# Fitting a minibinder to the strands and helices of PcaQ

A site built from both strands and helices poses two chemical problems at once. Exposed backbone groups need precisely aligned hydrogen-bond partners, while nonpolar side chains need a cover of matching shape. Here a 70-residue minibinder meets such a site on PcaQ, the pca operon transcriptional activator of Caballeronia sordidicola. All structures and binding effects described here are computed predictions, not laboratory measurements.

Target sequence: MIGRIPEREQAVGFTFEPLYHESQLFVVKKNHPILNGETFSLHNITDYPFVITGFQESIRQDVERFLAAQGIPLFEPTVAINNPDLGRNLLSKSDAIWCTPLGVVEQDIVAGTLVELPIDTSYLRATIGMTTRADQPLEGLNLAFAETIRVITQNLADTF

Starting binder: SNIPFNVSGLSPEQLMRAMVEVIRAFKAMGRNDLAEQARQRMLPVMSKAAREDPGLRASAERAIEALRRA

Modelled complex:
Amino acid sequence: MIGRIPEREQAVGFTFEPLYHESQLFVVKKNHPILNGETFSLHNITDYPFVITGFQESIRQDVERFLAAQGIPLFEPTVAINNPDLGRNLLSKSDAIWCTPLGVVEQDIVAGTLVELPIDTSYLRATIGMTTRADQPLEGLNLAFAETIRVITQNLADTF
Amino acid sequence: SNIPFNVSGLSPEQLMRAMVEVIRAFKAMGRNDLAEQARQRMLPVMSKAAREDPGLRASAERAIEALRRA
């Protein structure tokens, strides 16, 4: 969970340093009823419980805006989770649809236990980055933190 | 949308908590590889802070334990 910024991080004197993008997708269990239709319609997702991997409120809001742009206001029940094993459990025991980062479910898709829905989520990418004040050079622990994040994400720039 | 990690203006205690939350965020995103790299790089930093700054010792020791468990 990032710390709260009462005002926008792009206020005067702040810069945003992008580090990488995180892709999201919609998945369902193998043999989910939504897969039985002759033609997939995004509106059919409202017939089922909805699960979001949402470690931040902004991620849930992004999904809400994405669906609303497609004519689908967010619907109930909707559950936000941060534990991938809970998500897998919910899908195995229900007809829930799960919107989640690719990294969370990539192995499940390869194994065939989860199936990706044919939804274009190219506009539902999150850009992960850091904000810094231009007039305050980073020092001490703040610098160590920033350098740690830069180093561990530097190889992910190719995912842009 | 942008998901920012603010790295300026955090107190030492706030920053230590943010380091743990970064690990938890990477795990929630399915990036256990990044979470482990972050842990490996941040544990020595926290250990140094605990040794060298009496005002941070208790907070750093709690953060070290949280990092190991995260």

Each step modifies the best design so far and is compared with it, and substitutions carry forward only when they improve on it.

## The binder's strand and first helix

Step 1 makes I3→S and N6→S in the binder's strand. I3 rests against target I59, A126 and I128 and pairs its backbone with T127 and G129, while N6 touches target I5. The changes are predicted to impair binding, and the variant cannot be placed reliably. Losing the nonpolar bulk of I3 is a plausible cause, though N6→S may contribute.

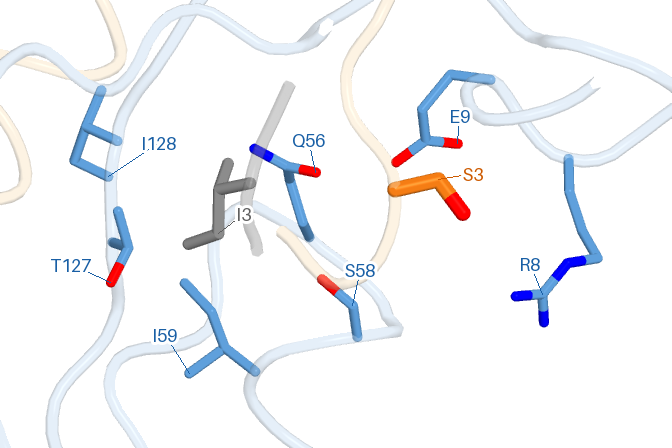
I3→S overlaid on the earlier pose, with the old side chain gray, the new one orange and target residues, including I59 and I128, blue. These views use one predicted model apiece and draw its polar contacts as dashes; only those that persist from model to model count as bonds in the text.

Step 2 combines A25→F in the first helix with L56→Q in a loop. A25 has no lasting partner, and L56 grazes target L141. The result is a better predicted binder, so both are kept. F25 reaches target F55, whereas Q56 makes no consistent contact. Packing between the aromatic rings is the likelier benefit, although the substitutions are not tested separately.

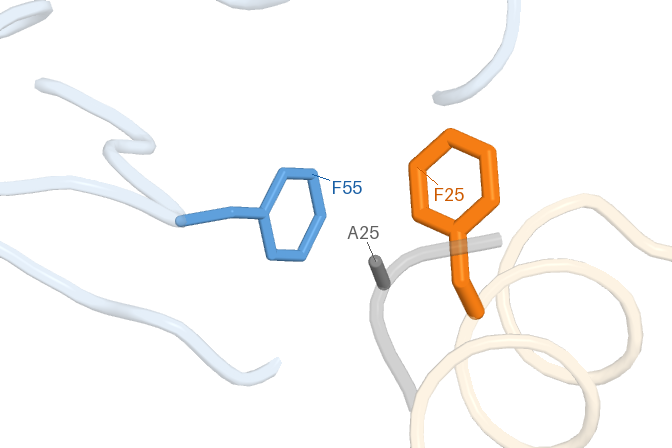
A25→F beside target F55.

Step 3 introduces F5→Y and S8→E. In the current model, F5 touches target M1 and F145 and hydrogen-bonds to T131, while loop residue S8 bonds to the backbone of target R133. The calculation disfavors the pair. The binder shifts, leaving Y5 and E8 only faint contact with target T131 and N142, respectively. Tyrosine's hydroxyl may be hard to bury, or glutamate may fit the loop poorly.

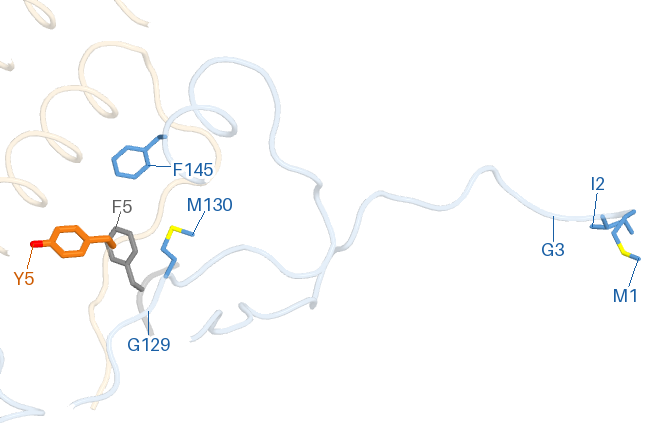
F5→Y among target M1, M130 and F145.

Step 4 tests N2→D, at a strand residue that now has no regular partner. Predicted binding is essentially unchanged, and N2 stays. D2 meets target Q56 and binder F5 gains a backbone bond to target M1, apparently with little net benefit.

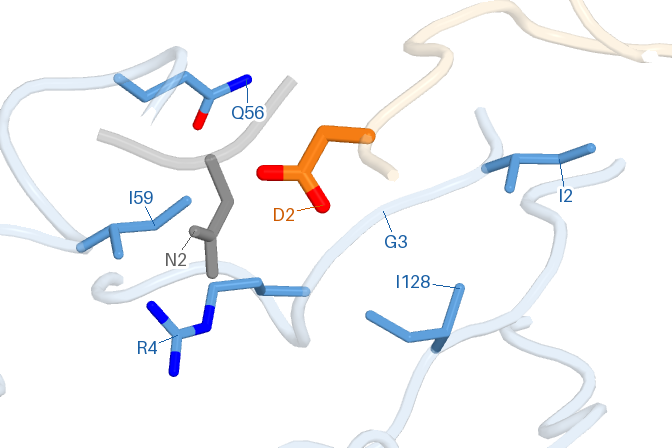
N2→D near target R4 and Q56, with the old binder overlaid on the new pose.

Step 5 makes L15→Y and M19→I in the first helix. L15 lies against target L141, N142 and F145, and M19 against target F145, T148 and I149. This variant is a poorer predicted binder. It adopts a different pose in which Y15 has no stable partner and I19 retains only T148. A broad ring or a stiffer, branched side chain may disturb the fit between the helices.

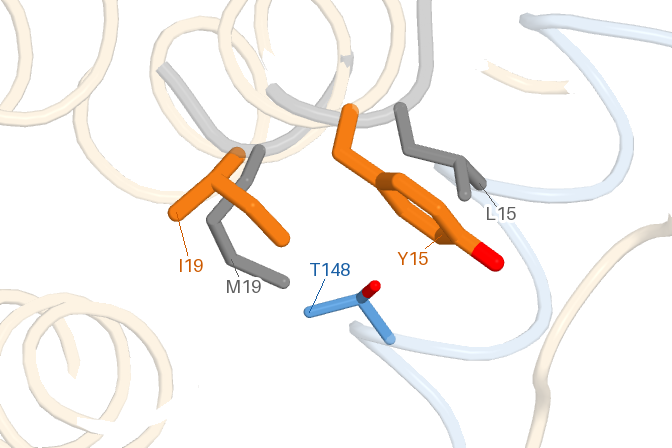
L15→Y and M19→I with target T148, the old binder overlaid on the new pose.

## The strand's ends and the adjoining loop

Step 6 pairs N2→I with S8→D. N2 lacks a steady contact, and S8 engages target R133. Binding is predicted to improve, and both substitutions carry forward. Binder I2 lies against target F16, while D8 preserves the bond to the target's R133 backbone and adds T132 and L138. Isoleucine suits both a strand and an aromatic neighbor, but either change could supply the gain.

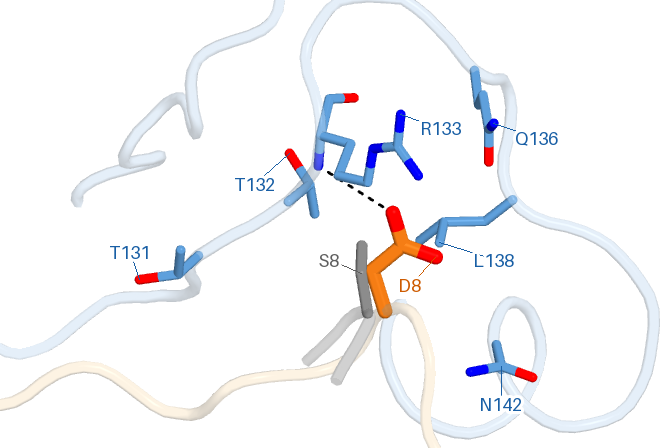
S8→D beside target T132, R133 and L138.

Step 7 makes I2→S and V7→Q. Binder I2 covers target F16, and V7 nestles among target M130, L138, F145 and A146, its backbone bonded to T131 and N142. The changes are predicted to impair binding. S2 only brushes target Q56 and T131, and Q7 finds no lasting partner. Polar side chains probably make poor covers for these nonpolar surfaces.

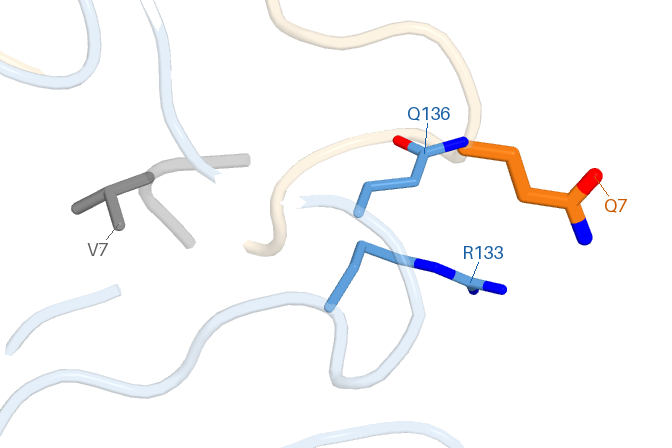
V7→Q near target R133 and Q136, with the old binder overlaid on the new pose.

Step 8 introduces S1→Y and R31→N. S1 hydrogen-bonds to target D62 and pairs with the T127 backbone, while loop residue R31 grazes target L156. The calculation strongly disfavors this variant. Y1 trades those bonds for contact with target I59, which binder I3 loses, and N31 has no regular partner. The large ring may displace the tip of the strand.

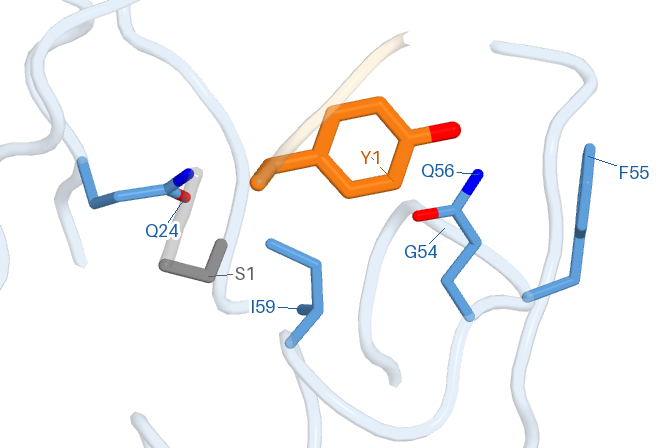
S1→Y near target F55, Q56 and I59, with the old binder overlaid on the new pose.

## Packing along the helices and strand

Step 9 tests Q37→A in the second helix, where glutamine leans on target I152. The calculation is indifferent, so Q37 remains. Alanine scarcely reaches I152, suggesting that this contact contributes little.

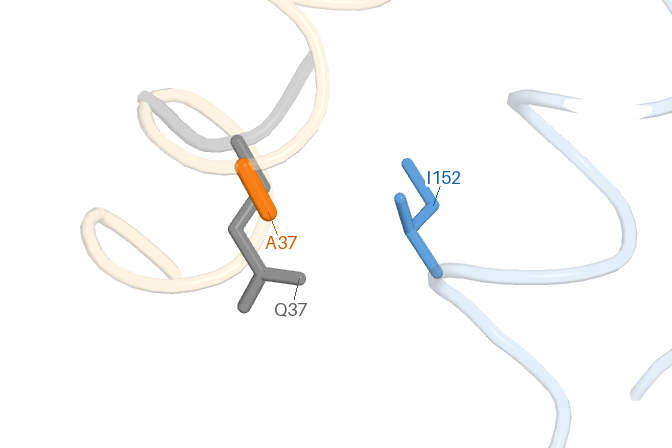
Q37→A beside target I152.

Step 10 makes F25→I, replacing the ring that meets target F55 and I128. The variant is a much poorer predicted binder, with no dependable pose. This lone substitution shows that nonpolar character is not enough here. Isoleucine probably lacks the necessary reach and flat face.

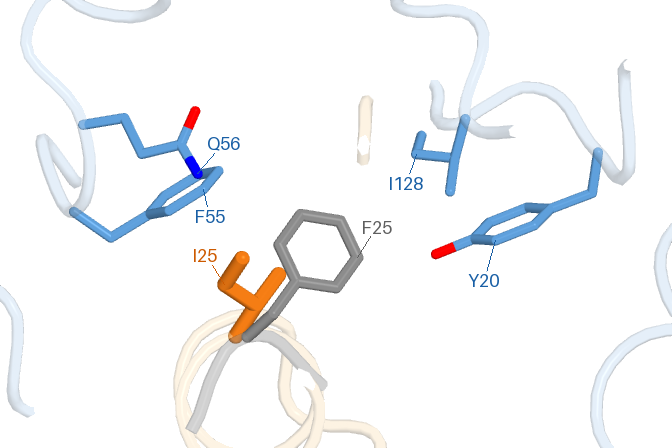
F25→I overlaid on the earlier pose, near target Y20, F55 and I128.

Step 11 combines I3→P, D8→E and R31→I. I3 contacts target I59, A126 and I128 and pairs with T127 and G129; D8 meets target T132, R133 and L138; R31 brushes target L156. The set is predicted to impair binding severely, and no reliable pose emerges. Proline has no backbone NH to donate, so broken strand pairing is a reasonable, unisolated explanation.

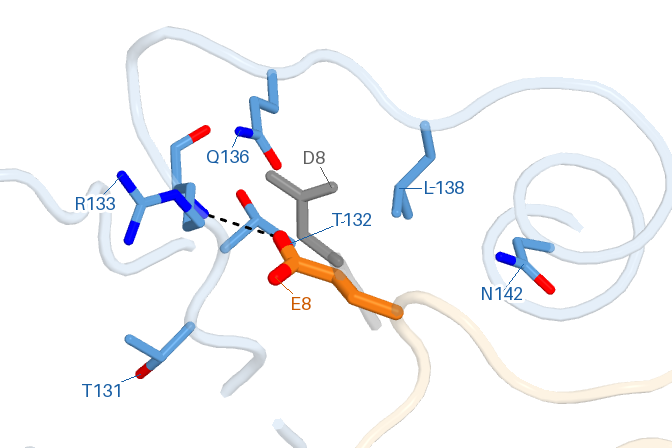
D8→E near target T132, R133 and L138.

Step 12 makes F5→Y, N6→I and R31→F. F5 touches target I128 and I149 and pairs with G129 and T131; N6 skims target T131 and F145, and R31 target L156. The combination is heavily disfavored by the calculation. F31 settles against target L156, but Y5 and I6 make only glancing contacts, and binder S1 loses its hydrogen bonds. As in step 3, tyrosine is suspect without being tested alone.

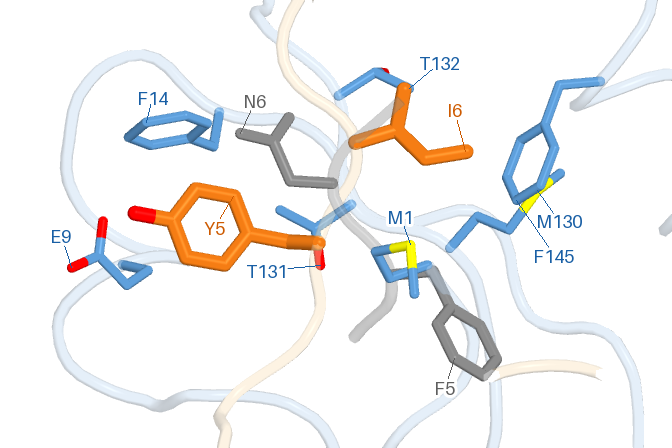
F5→Y and N6→I near target M1, T131 and F145.

Step 13 tests I3→L, exchanging the residue against target I59, A126 and I128 for its isomer. The result is a poorer predicted binder. L3 keeps only I128 and loses the backbone bonds to target T127 and G129. Isoleucine's branch near the backbone likely favors both the strand conformation and the local fit.

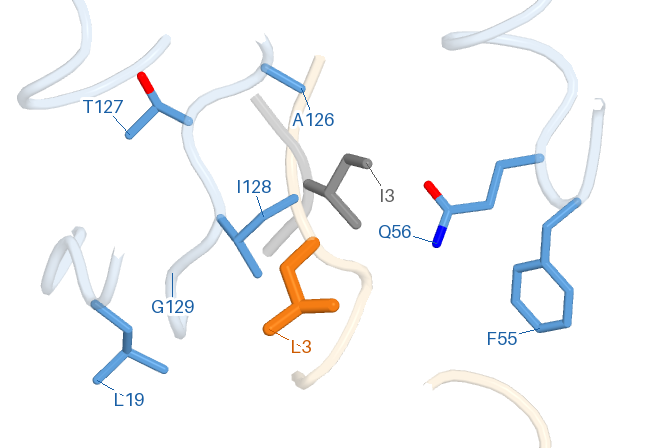
I3→L beside target A126, T127, I128 and G129.

Step 14 introduces F25→I, R31→S and Q37→W. F25 contacts target F55 and I128, R31 just reaches target L156, and Q37 rests on target I152. Binding is predicted to be greatly impaired, and the binder's placement is uncertain. Step 10 suggests that removing F25 could suffice, so little is learned about the other two.

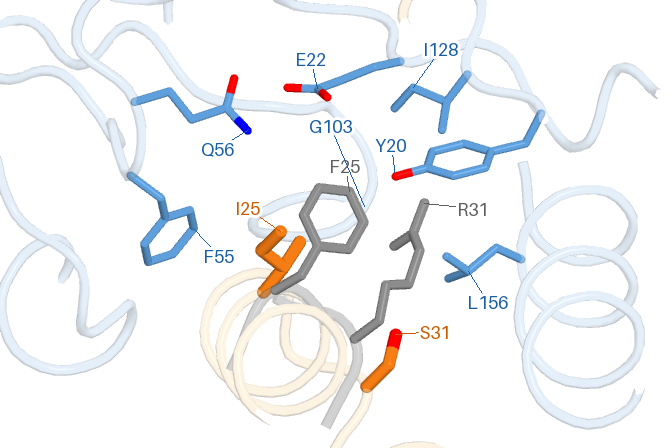
F25→I and R31→S with target F55, I128 and L156.

Step 15 makes L34→F and A38→E in the second helix. L34 contacts target L156, and A38 lightly touches target T148 and I152. This is a far poorer predicted binder, lacking a trustworthy pose. The ring may crowd the target helix, or glutamate may bring an uncompensated charge to a largely nonpolar surface.

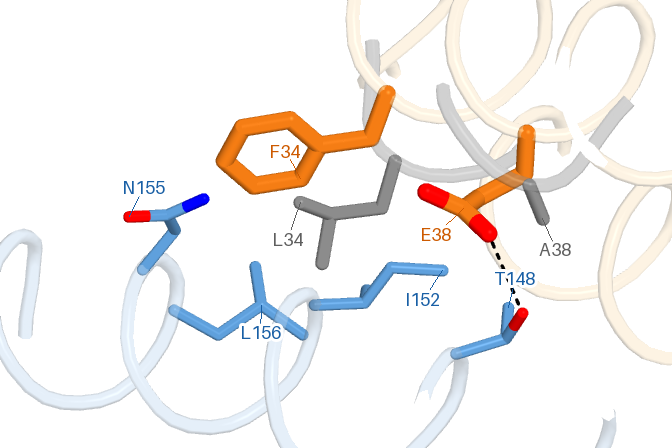
L34→F and A38→E facing target T148, I152 and L156.

## The middle of the strand and the loop beyond

Step 16 tests P4→A, where proline sits against target F16 and T131. The calculation favors the substitution, and it is kept. A4 still touches F16 and adds a backbone hydrogen bond with target G3. Alanine restores the NH that proline lacks, which probably lets the binder's strand pair along its second edge.

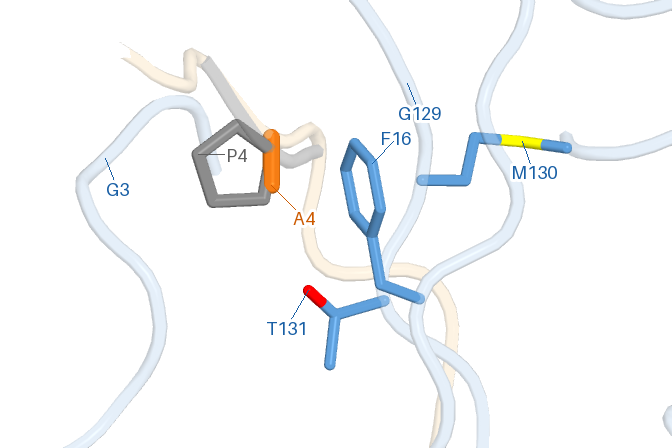
P4→A among target G3, F16 and T131.

Step 17 combines D8→S, S11→D and A38→V. D8 contacts target T132, R133 and L138, S11 has no regular partner, and A38 grazes target T148 and I152. The set is predicted to improve binding and carries forward. S8 recovers a bond to the target's R133 backbone lost in step 16, and binder G9 and L10 gain contacts with target N142. D11 and V38 add none themselves. A better seated loop may explain the gain, but no single substitution can be credited.

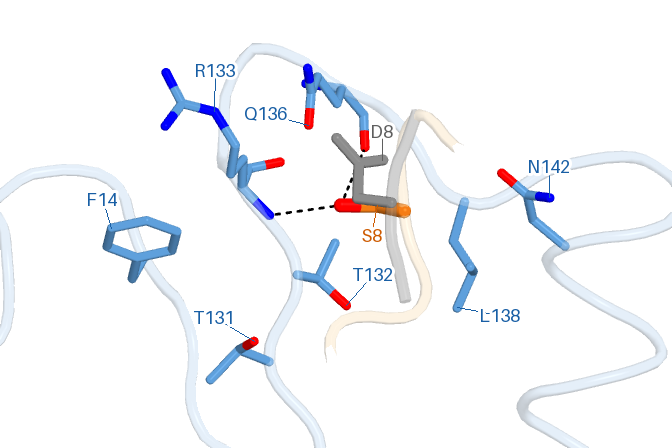
D8→S near target T132, R133 and N142.

Step 18 makes L10→A. This loop leucine touches target N142 and F145, and its backbone bonds to N142. Predicted binding holds about level, so L10 stays. A10 has no lasting contact, but the backbone of binder V7 picks up a bond to target N142, perhaps compensating.

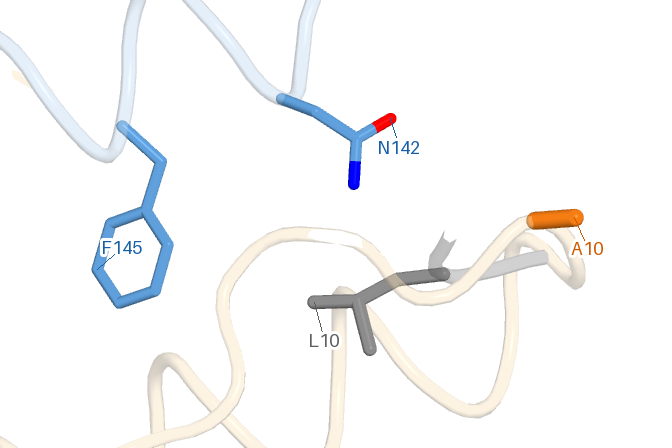
L10→A beside target N142 and F145.

Step 19 tests G9→E, where the glycine backbone bonds to target N142. The variant is neither favored nor disfavored by the calculation, and G9 remains. E9 forms a salt bridge with target R133 in place of that bond, possibly an even trade.

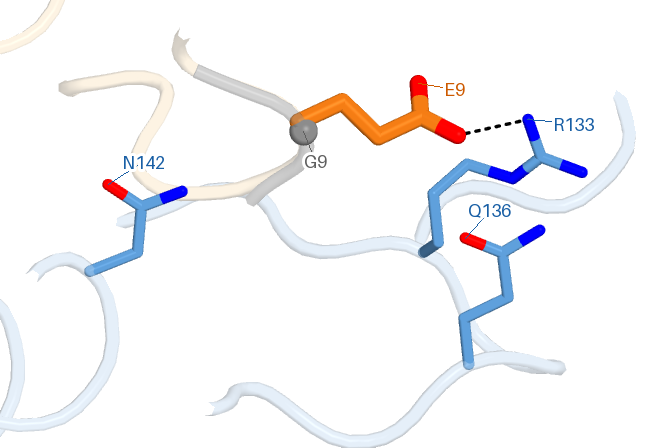
G9→E near target R133, Q136 and N142.

## The whole interface

The best design overall comes from step 17. It is a far better predicted binder than the start, with a confidently modelled interface. It carries N2→I, P4→A, S11→D, A25→F, A38→V and L56→Q, with position 8 back at serine.

Final binder: SIIAFNVSGLDPEQLMRAMVEVIRFFKAMGRNDLAEQVRQRMLPVMSKAAREDPGQRASAERAIEALRRA

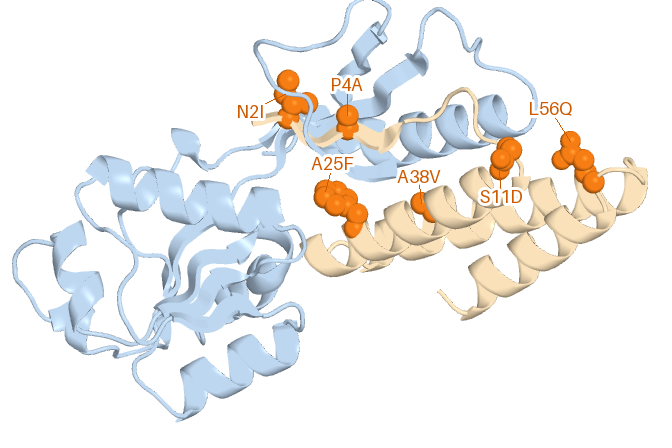
The final complex, with the target pale blue, the binder pale orange and side chains that differ from the start as orange spheres.

The predictions favor a binder strand paired along both edges, with target T127, G129 and T131 on one side and M1 and G3 on the other. Single substitutions support isoleucine over leucine at binder position 3 and alanine over proline at 4. Combined substitutions suggest a small hydrogen-bonding residue at 1, a nonpolar one at 2 against target F16, phenylalanine at 5 and valine at 7. Serine and aspartate both appear at 8 in favored designs, whereas glutamate appears only in disfavored combinations.

In the binder's helices, the clearest predicted preference is phenylalanine at 25, against target F55 and I128. Binder L15, M19 and L34 are best retained along the target helix, with a small nonpolar residue at 38, while positions 9, 10 and 37 tolerate the single changes tried. The calculations argue against proline in the strand, polar replacements at 3, 5 or 7, and bulky rings at 1, 15 or 34, although most of these warnings rest on substitutions made together.